Tuning an antibody Fv against the FAD assembly factor SdhE

The starting design was an antibody Fv whose heavy and light chains sat across a patch of helices and an adjoining loop on SdhE, an FAD assembly factor from Rhodobacterales. The structures and binding effects described here, however plausible, were computed and not measured. Residues are numbered sequentially along each chain, without an antibody numbering scheme.

Target sequence: MKQSSSKEPRDIREKRLRMRSMRRGTKEMDIILEGFVAMSLSNFDNGTLDEYEALLDENDQDLYQWISGQTDIPSQHTKVINLIKTYLHHKRG

Starting design: VH: EVQLQQSGAELVRPGASVKLSCTASGFTSTDNQAHWVKQRPEQGLEWIGRIFLNNGDIRYAPKFQDKATITADTSSNTAYLQLSSLTSEDTAVYYCTRTKNILFTYLAYWGQGTTLTVSS VL: DIQMTQTTSSLSASLGDRVTISCRASQDIYNNLNWYQQKPDGTVKLLIYYADSLHSGVPSRFSGSGSGTDYSLTISNLEQEDIATYFCQQYLNVRLTFGGGTKVEIK

Folding the sequences together gives this model.
Amino acid sequence: MKQSSSKEPRDIREKRLRMRSMRRGTKEMDIILEGFVAMSLSNFDNGTLDEYEALLDENDQDLYQWISGQTDIPSQHTKVINLIKTYLHHKRG
Amino acid sequence: EVQLQQSGAELVRPGASVKLSCTASGFTSTDNQAHWVKQRPEQGLEWIGRIFLNNGDIRYAPKFQDKATITADTSSNTAYLQLSSLTSEDTAVYYCTRTKNILFTYLAYWGQGTTLTVSS
Amino acid sequence: DIQMTQTTSSLSASLGDRVTISCRASQDIYNNLNWYQQKPDGTVKLLIYYADSLHSGVPSRFSGSGSGTDYSLTISNLEQEDIATYFCQQYLNVRLTFGGGTKVEIK
């Protein structure tokens, strides 16, 4: 039901998510997510954007462990984590 | 240039233990992973496990959980594989491998392999 | 565990041929796939990482392709030194698994 939910303009949502991506708690995650959103965020469909926003609720240690393969990726994050890994393989590979 | 030098061939009896080593040169940090891989004659490659050298995190394939112990000494750039309670099933070539960095789990560097023969 | 299948265990080809080796994963692995070459003397080298990226120093006649569950390694112009066994390997999860290997021989 969408009747009670606030609808954010896409451009405002993107600015907010870019800020959340750059203001993590660790330098490595700041660098990774800042570069990822600079390249990719504007191209996401709304479903992928929702998944990315949900990923940003996770702590940096978990994000780093999933990206580096140190622990298994939770199923709800598999798509977006692999989008980040695609970015990293092209950038750092 | 990164190079991996493995310890020499081993001939051991069933029931014994053995500790294989792999010394790396050319790395400038501990931001990489060390892996061990088993290959029996005319067979494919089996992943045994790995250690993250920066934090010591170790994982094994379930088949090797009670067989193998992986350790590392970062001061000597050496990774170890200890195999216990040896049987003829452990006769194989054992490879050590390293990733290029911590983020990419592709086995960029391989040692020459160590042949282990378990003979009754 | 993610099963990696190379249905062709051995193939023969002539020098100069285009050779394609297939690898299938039991689930989507999101291009988390590497290819390795093992020479007859046991020497193993990384060829391709992340499905289609050529590892440094690897000749450009090697290429990787595919997505989802289906991946391929191609040698565009088979040379004598390409006689080897080729393995695919997934790294989607912590536990790595390899395909059974495909041996390439000159006929």
């Amino acid at each position: 039901m969408k009747q009670s939910s606030s609808k954010e303009p896409r451009d405002i949502r993107e600015k907010r998510l870019r800020m959340r991506s750059m203001r993590r708690g660790t330098k490595e995650m700041d660098i990774i997510l800042e570069g990822f959103v600079a390249m990719s965020l504007s191209n996401f469909d709304n479903g992928t954007l929702d998944e990315y926003e949900a990923l940003l609720d996770e702590n940096d240690q978990d994000l780093y462990q999933w990206i580096s393969g140190q622990t298994d990726i939770p199923s709800q994050h598999t798509k977006v984590i692999n989008l980040i890994k695609t970015y990293l393989h092209h950038k750092r590979g | 240039e990164v190079q991996l030098q493995q310890s020499g061939a081993e001939l051991v009896r069933p029931g014994a233990s053995v500790k294989l080593s792999c010394t790396a040169s050319g790395f400038t940090s501990t931001d990489n992973q060390a892996h061990w891989v088993k290959q029996r004659p005319e067979q494919g490659l089996e992943w045994i496990g790995r250690i993250f050298l920066n934090n010591g995190d170790i994982r094994y394939a379930p088949k090797f959980q009670d067989k193998a112990t992986i350790t590392a000494d970062t001061s000597s750039n050496t990774a170890y594989l200890q195999l216990s309670s040896l049987t003829s099933e452990d006769t194989a070539v054992y490879y050590c491998t390293r990733t290029k960095n911590i983020l990419f789990t592709y086995l960029a560097y391989w040692g020459q392999g160590t042949t282990l023969t378990v003979s009754s | 565990d993610i099963q990696m299948t190379q249905t062709t265990s051995s193939l023969s080809a002539s020098l100069g041929d285009r050779v394609t080796i297939s690898c299938r994963a039991s689930q989507d692995i999101y291009n988390n796939l590497n290819w390795y070459q093992q020479k007859p003397d046991g020497t193993v080298k990384l060829l391709i990482y992340y499905a289609d990226s050529l590892h440094s120093g690897v000749p450009s006649r090697f290429s990787g392709s595919g997505s989802g569950t289906d991946y391929s390694l191609t040698i565009s112009n088979l040379e004598q030194e390409d006689i080897a066994t080729y393995f695919c390997q997934q790294y989607l999860n912590v536990r790595l698994t390899f395909g059974g290997g495909t041996k390439v021989e000159i006929k």

Heavy Arg50, Phe52 and Asn55 gathered around Gln70 in the target loop, while light Asn93 and Val94 met target Asp72. Along the helices, heavy Leu103 lay against target Tyr64, Ser68 and Arg92, and heavy Phe104 against target Leu88, His89 and Arg92. Light Tyr30 covered target Thr78 and Asn82. Light Asn32 formed hydrogen bonds to target Asn82 and Lys85, as did light Tyr50 to target Thr86.

The first design combined heavy Asn54 to Asp, Asn101 to Asp and Tyr106 to Glu, yielding a binder predicted to grip the target more firmly than the start. In the third heavy loop, Tyr106 had rested against target His89, whereas Glu106 formed a salt bridge with target Arg92. Neither new aspartate made a steady contact. Charge pairing is a plausible explanation, although no mutation was tested alone. All three were carried forward.

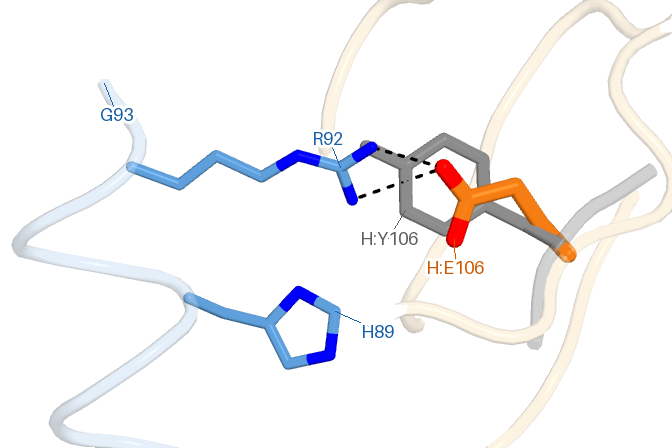
Heavy Tyr106 to Glu near target His89 and Arg92, with the old side chain in gray, the new one in orange and target residues in blue. In every panel, a dashed line is a polar contact in that particular model; a bond that most other predictions lack is treated as absent in the text.

With light Val94 changed to Asp, predicted binding appeared greatly diminished relative to the best design so far. This valine in the third light loop had leaned on target Thr71 and hydrogen-bonded through its backbone to target Asp72. The mutant could not be placed reliably, perhaps because the new carboxylate repelled Asp72. Valine stayed.

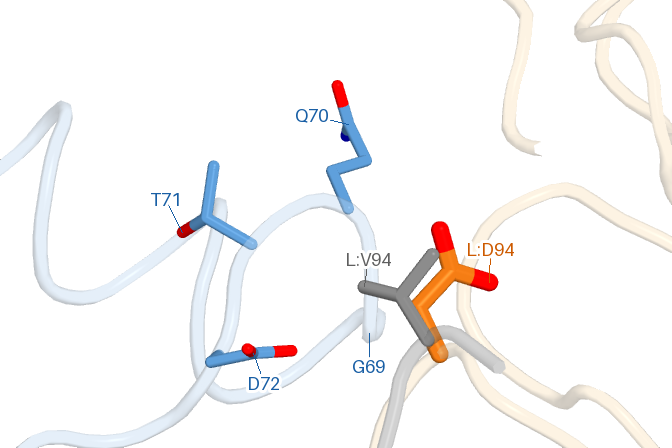
Light Val94 to Asp beside target Thr71 and Asp72.

For the design with heavy Phe104 to His, light Tyr30 to Leu and light Val94 to Thr, the computed strength of binding shrank sharply. These mutations altered both the aromatic cover of the target helices and the residue beside target Thr71. No dependable arrangement of the complex emerged, so the loss could not be traced to a particular contact, and the set was dropped.

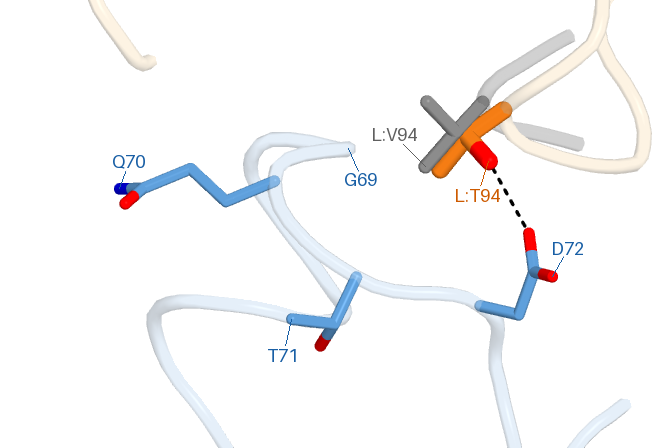
Light Val94 to Thr beside the target loop from Gly69 to Asp72.

Heavy Asn55 to Asp, heavy Leu103 to Met and light Tyr30 to Phe yielded a binder expected to hold less firmly than the best design so far. Asp55 lost a faint contact with target Gln70. Met103 kept target Tyr64 and Ser68 but exchanged Ile32 for Ile67 and Leu88, while Phe30 touched the same residues as the tyrosine had. The contacts singled out no cause, and none of these mutations was kept.

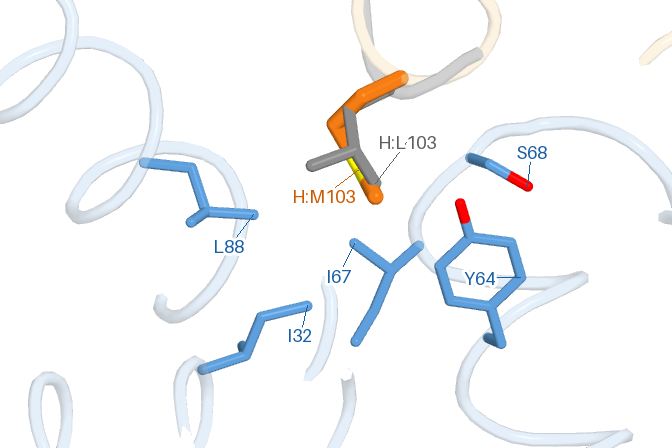
Heavy Leu103 to Met among target Ile32, Tyr64, Ile67, Ser68 and Leu88.

In the presence of light Tyr49 to Arg, modelled binding appeared essentially unaffected. This framework tyrosine had lain against target His89 and Arg92. Arginine still touched Arg92 but brought a like charge close to it, while light Tyr91 gained a hydrogen bond to target His89. Gains and penalties may have cancelled, and Tyr49 was retained.

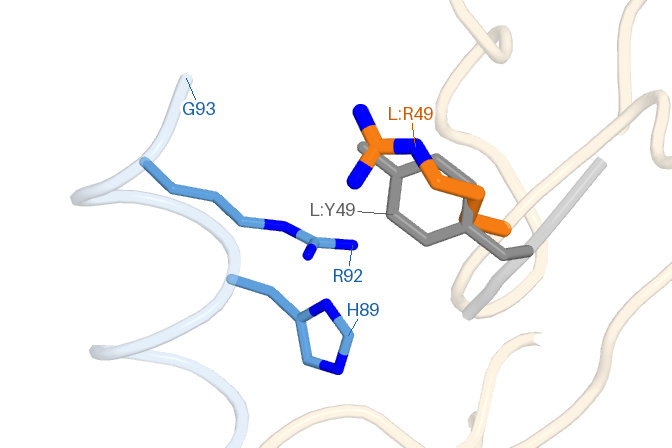
Light Tyr49 to Arg near target His89, Arg92 and Gly93.

For the light Tyr30 to His variant, the predicted strength of binding fell. Both rings reached from the first light loop to target Thr78 and Asn82, so the contacts alone did not explain the difference. The smaller, more polar histidine may have covered that surface less well, and it was set aside.

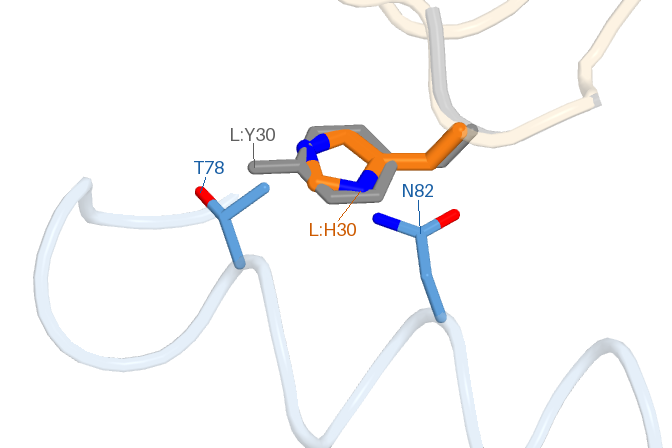
Light Tyr30 to His beside target Thr78 and Asn82.

Heavy Gln33 to Asn, heavy Arg50 to His and light Tyr49 to Lys gave a binder predicted to grip far less firmly than the best design so far. Asn33 and His50 only grazed target Gln70, which lost both its backbone hydrogen bond from Arg50 and its contact with heavy Phe52. Lys49 put positive charge near target Arg92 without the tyrosine's packing. Either disturbance could have contributed, and the set was discarded.

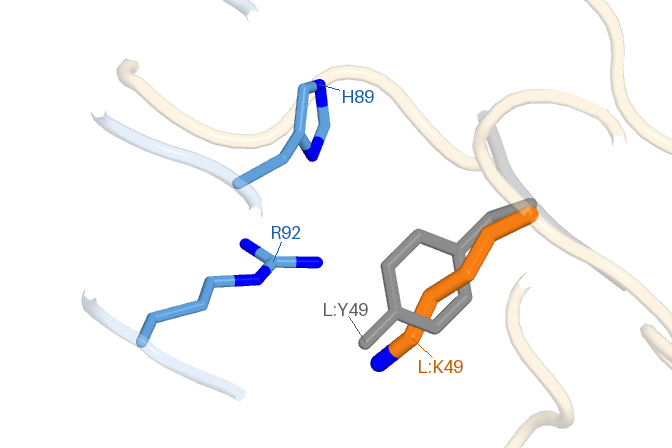
Light Tyr49 to Lys near target His89 and Arg92.

With light Leu96 changed to Ile, computed binding appeared enhanced. Neither side chain made steady contact with the target, but nearby light Asn93 now settled against target Asp72 and hydrogen-bonded to the backbone of target Ile73. The differently branched isoleucine may have acted indirectly by adjusting the third light loop. It joined the best design so far.

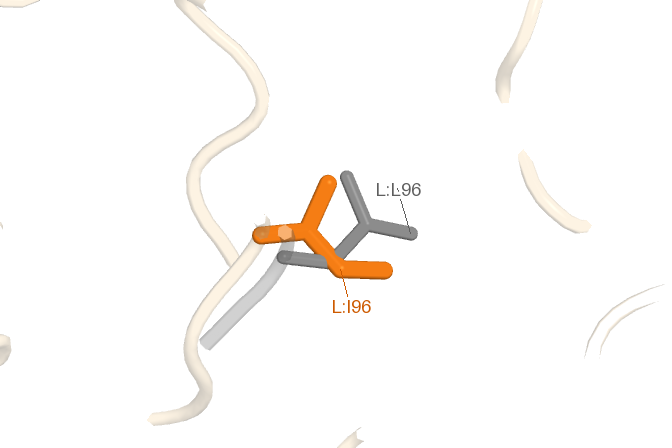
Light Leu96 to Ile, with no target residue close enough to be drawn.

For the heavy Arg50 to Val variant, the expected strength of binding declined. The short, nonpolar valine in the second heavy loop could not replace arginine's hydrogen bond to the backbone of target Gln70. Heavy Asn55 and Arg59 gained hydrogen bonds to that glutamine, and heavy Gln33 to the backbone of target Ser68, but these apparently did not compensate. Arg50 remained.

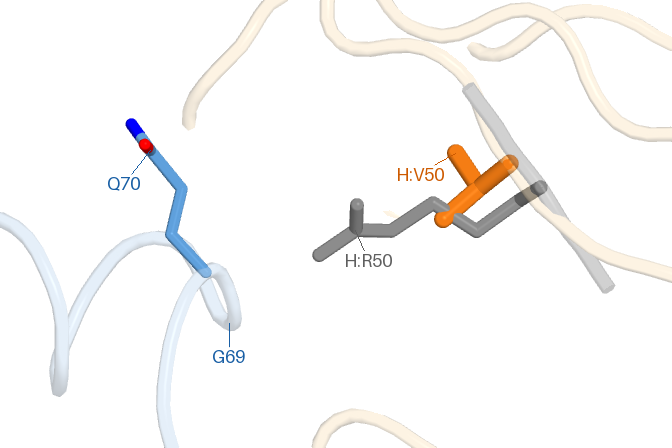
Heavy Arg50 to Val beside target Gly69 and Gln70.

Light Tyr50 to Arg yielded a binder with a much weaker predicted grip than the best design so far. From the second light loop, tyrosine had covered target Thr86 and His89 and hydrogen-bonded to both the side chain and backbone of Thr86. Arginine lost the backbone bond and approached target Lys85, while light Asn93 lost its hold on the target loop. Repulsion from Lys85 and a poorer fit probably outweighed new contacts elsewhere, so Tyr50 was kept.

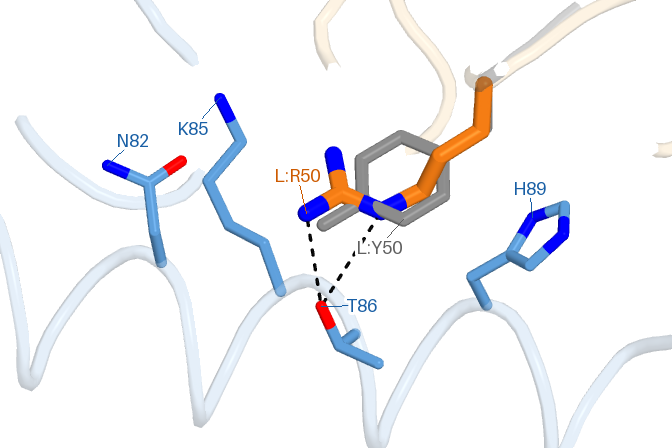
Light Tyr50 to Arg among target Asn82, Lys85, Thr86 and His89.

In the presence of heavy Thr105 to Pro, heavy Glu106 to Tyr and light Asn93 to Ile, modelled binding appeared severely diminished. Restoring Tyr106 removed the salt bridge to target Arg92, and Ile93 lost the hydrogen bond to the backbone of target Ile73. Pro105, like threonine, only brushed target Ser68, though it may have constrained its loop. The whole binder also shifted, further obscuring the cause. The mutations were not retained.

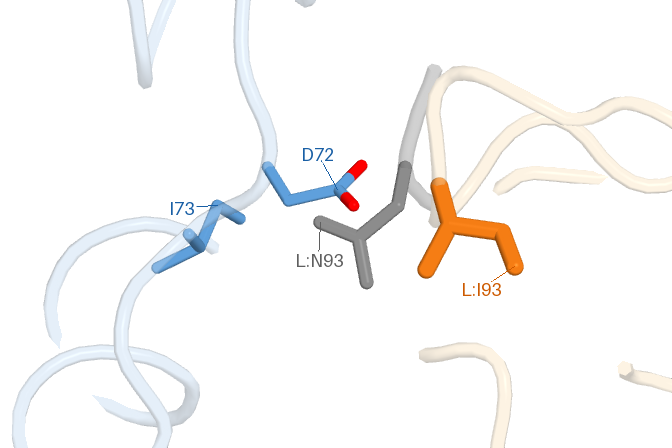
Light Asn93 to Ile beside target Asp72 and Ile73.

For the design with heavy Ile102 to Leu, heavy Thr105 to Ser and light Leu92 to Pro, predicted binding strength dropped steeply. Ile102 had contacted target Tyr64, Thr105 had skimmed target Ser68, and Leu92 had lain loosely by target Ile73, Thr78, Asn82 and Lys85. The mutant had no trustworthy placement and was dropped. Proline might have distorted the third light loop, but its effect was not isolated.

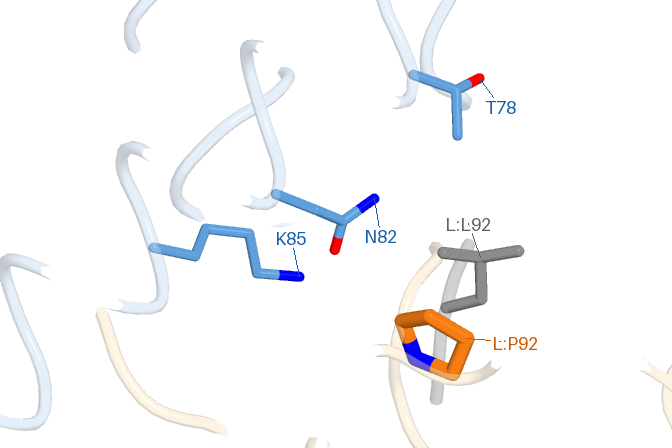
Light Leu92 to Pro near target Thr78, Asn82 and Lys85.

Light Val94 to Ile produced a binder computed to hold less firmly than the best design so far. Isoleucine preserved valine's contacts and added packing against target Asp72, but neighboring light Asn93 lost its contacts with target Asp72 and Ile73. The extra bulk may have displaced that neighbor, and valine again stayed.

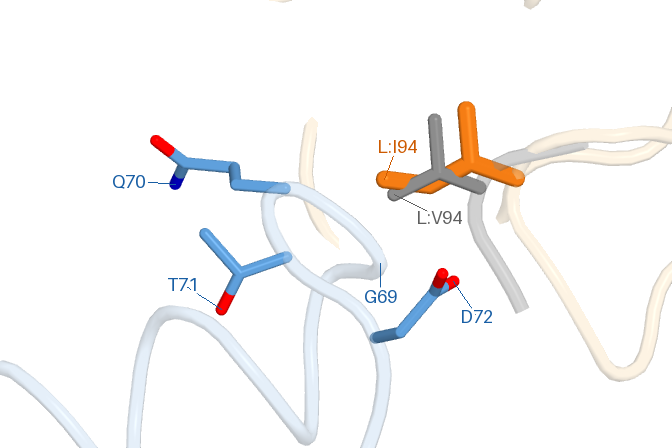
Light Val94 to Ile near target Gln70, Thr71 and Asp72.

With heavy Phe52 to Leu, heavy Phe104 to Leu and light Asn93 to Asp, predicted binding appeared much reduced. Leu52 still rested on target Gln70, but Leu104 lost target Leu88 and scarcely reached His89 and Arg92. Asp93 gave up the hydrogen bond to target Ile73 and set a negative charge beside target Asp72. Lost packing and repulsion were both plausible causes, and the set was rejected.

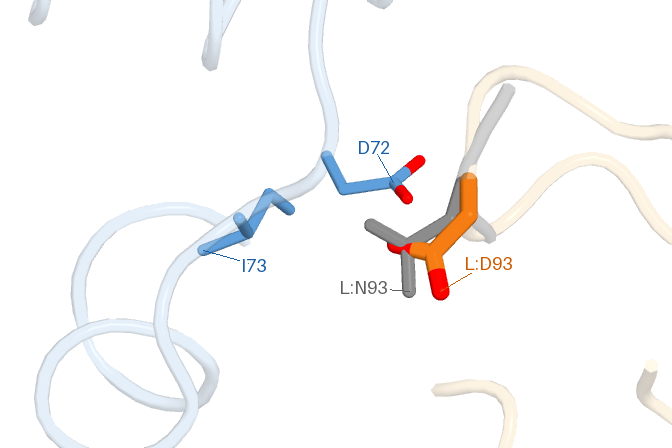
Light Asn93 to Asp beside target Asp72 and Ile73.

For the light Tyr91 to Asp variant, the computed strength of binding grew. In the third light loop, tyrosine had made only glancing contact with target Lys85 and His89, and aspartate merely brushed Lys85. A negative charge may suit this basic part of the target, although no salt bridge appeared to support that reading. The mutation was carried forward.

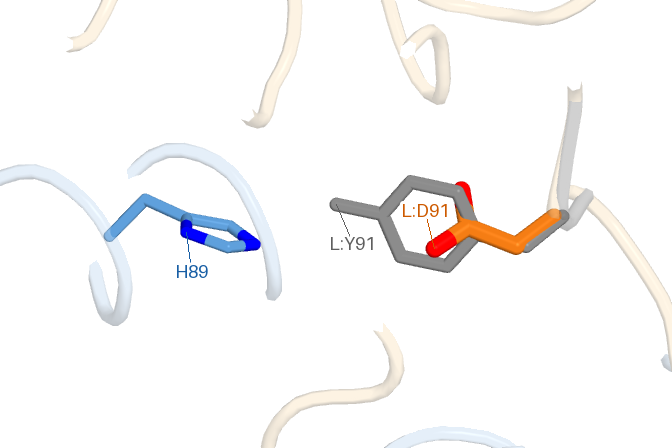
Light Tyr91 to Asp, shown with target His89.

Heavy Phe52 to Tyr yielded a binder predicted to grip about as firmly as the best design so far. Either ring in the second heavy loop lay against target Gln70, and the added hydroxyl found no evident partner. Phenylalanine was retained.

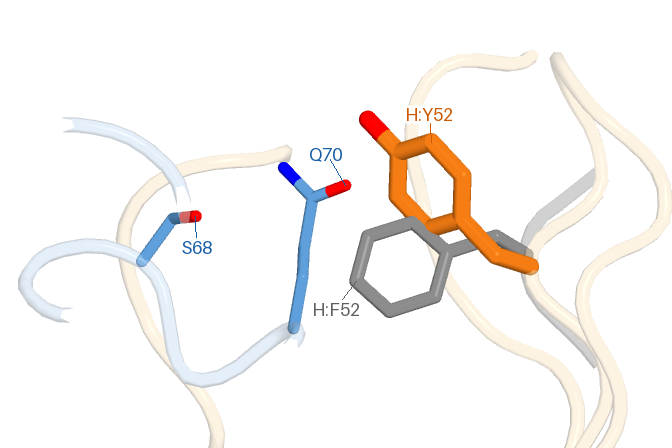
Heavy Phe52 to Tyr near target Ser68 and Gln70.

In the presence of heavy Phe52 to Gly, Asn55 to Ala and Glu106 to Ala, modelled binding appeared greatly diminished. Gly52 and Ala55 no longer reached target Gln70, and Ala106 could not pair with target Arg92. Heavy Asp101 took up a salt bridge to that arginine, but heavy Leu103 lost target Tyr64, and heavy Phe104 lost target Leu88 and His89. Trimming these side chains together seemed to loosen the wider interface, and the set was discarded.

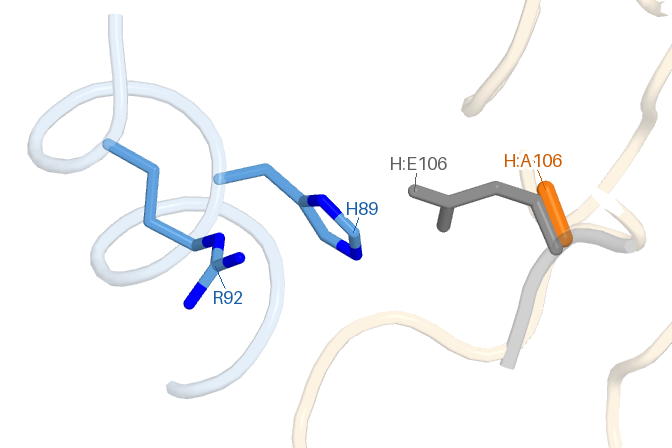
Heavy Glu106 to Ala near target His89 and Arg92.

The best design overall carried heavy Asn54 to Asp, Asn101 to Asp and Tyr106 to Glu, together with light Tyr91 to Asp and Leu96 to Ile. It was predicted to bind far better than the start, and its interface was modelled with confidence.

Final design: VH: EVQLQQSGAELVRPGASVKLSCTASGFTSTDNQAHWVKQRPEQGLEWIGRIFLDNGDIRYAPKFQDKATITADTSSNTAYLQLSSLTSEDTAVYYCTRTKDILFTELAYWGQGTTLTVSS VL: DIQMTQTTSSLSASLGDRVTISCRASQDIYNNLNWYQQKPDGTVKLLIYYADSLHSGVPSRFSGSGSGTDYSLTISNLEQEDIATYFCQQDLNVRITFGGGTKVEIK

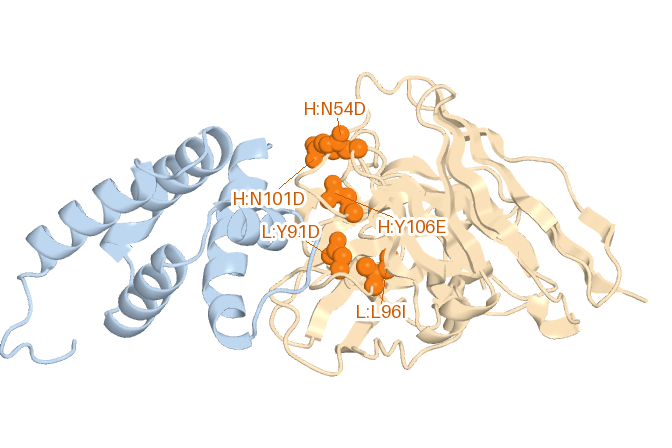
The whole final complex, with the target in pale blue, the binder in pale orange and side chains that differ from the start as orange spheres.

Along the target helices, the predictions favored aromatic side chains: light Tyr30 over Thr78 and Asn82, light Tyr50 over Thr86 and His89, and heavy Phe104 over Leu88, His89 and Arg92. They also favored acidic residues facing this basic surface, with heavy Glu106 paired to target Arg92 and light Asp91 near target Lys85. The evidence for Phe104 and Glu106 came only from combined mutations. Heavy Leu103 and light Tyr49 supplied further packing, and light Asn32, never varied, supplied hydrogen bonds.

At the target loop, the predictions favored side chains able to hydrogen-bond to its backbone, namely heavy Arg50 at Gln70 and light Asn93 at Ile73. These were supported by either phenylalanine or tyrosine at heavy position 52, a compact valine at light position 94 and isoleucine at light position 96. The changes to avoid, on the same computed evidence, were positive charge beside target Lys85, negative charge beside target Asp72, extra bulk at light position 94, and smaller replacements for the rings that covered the helices.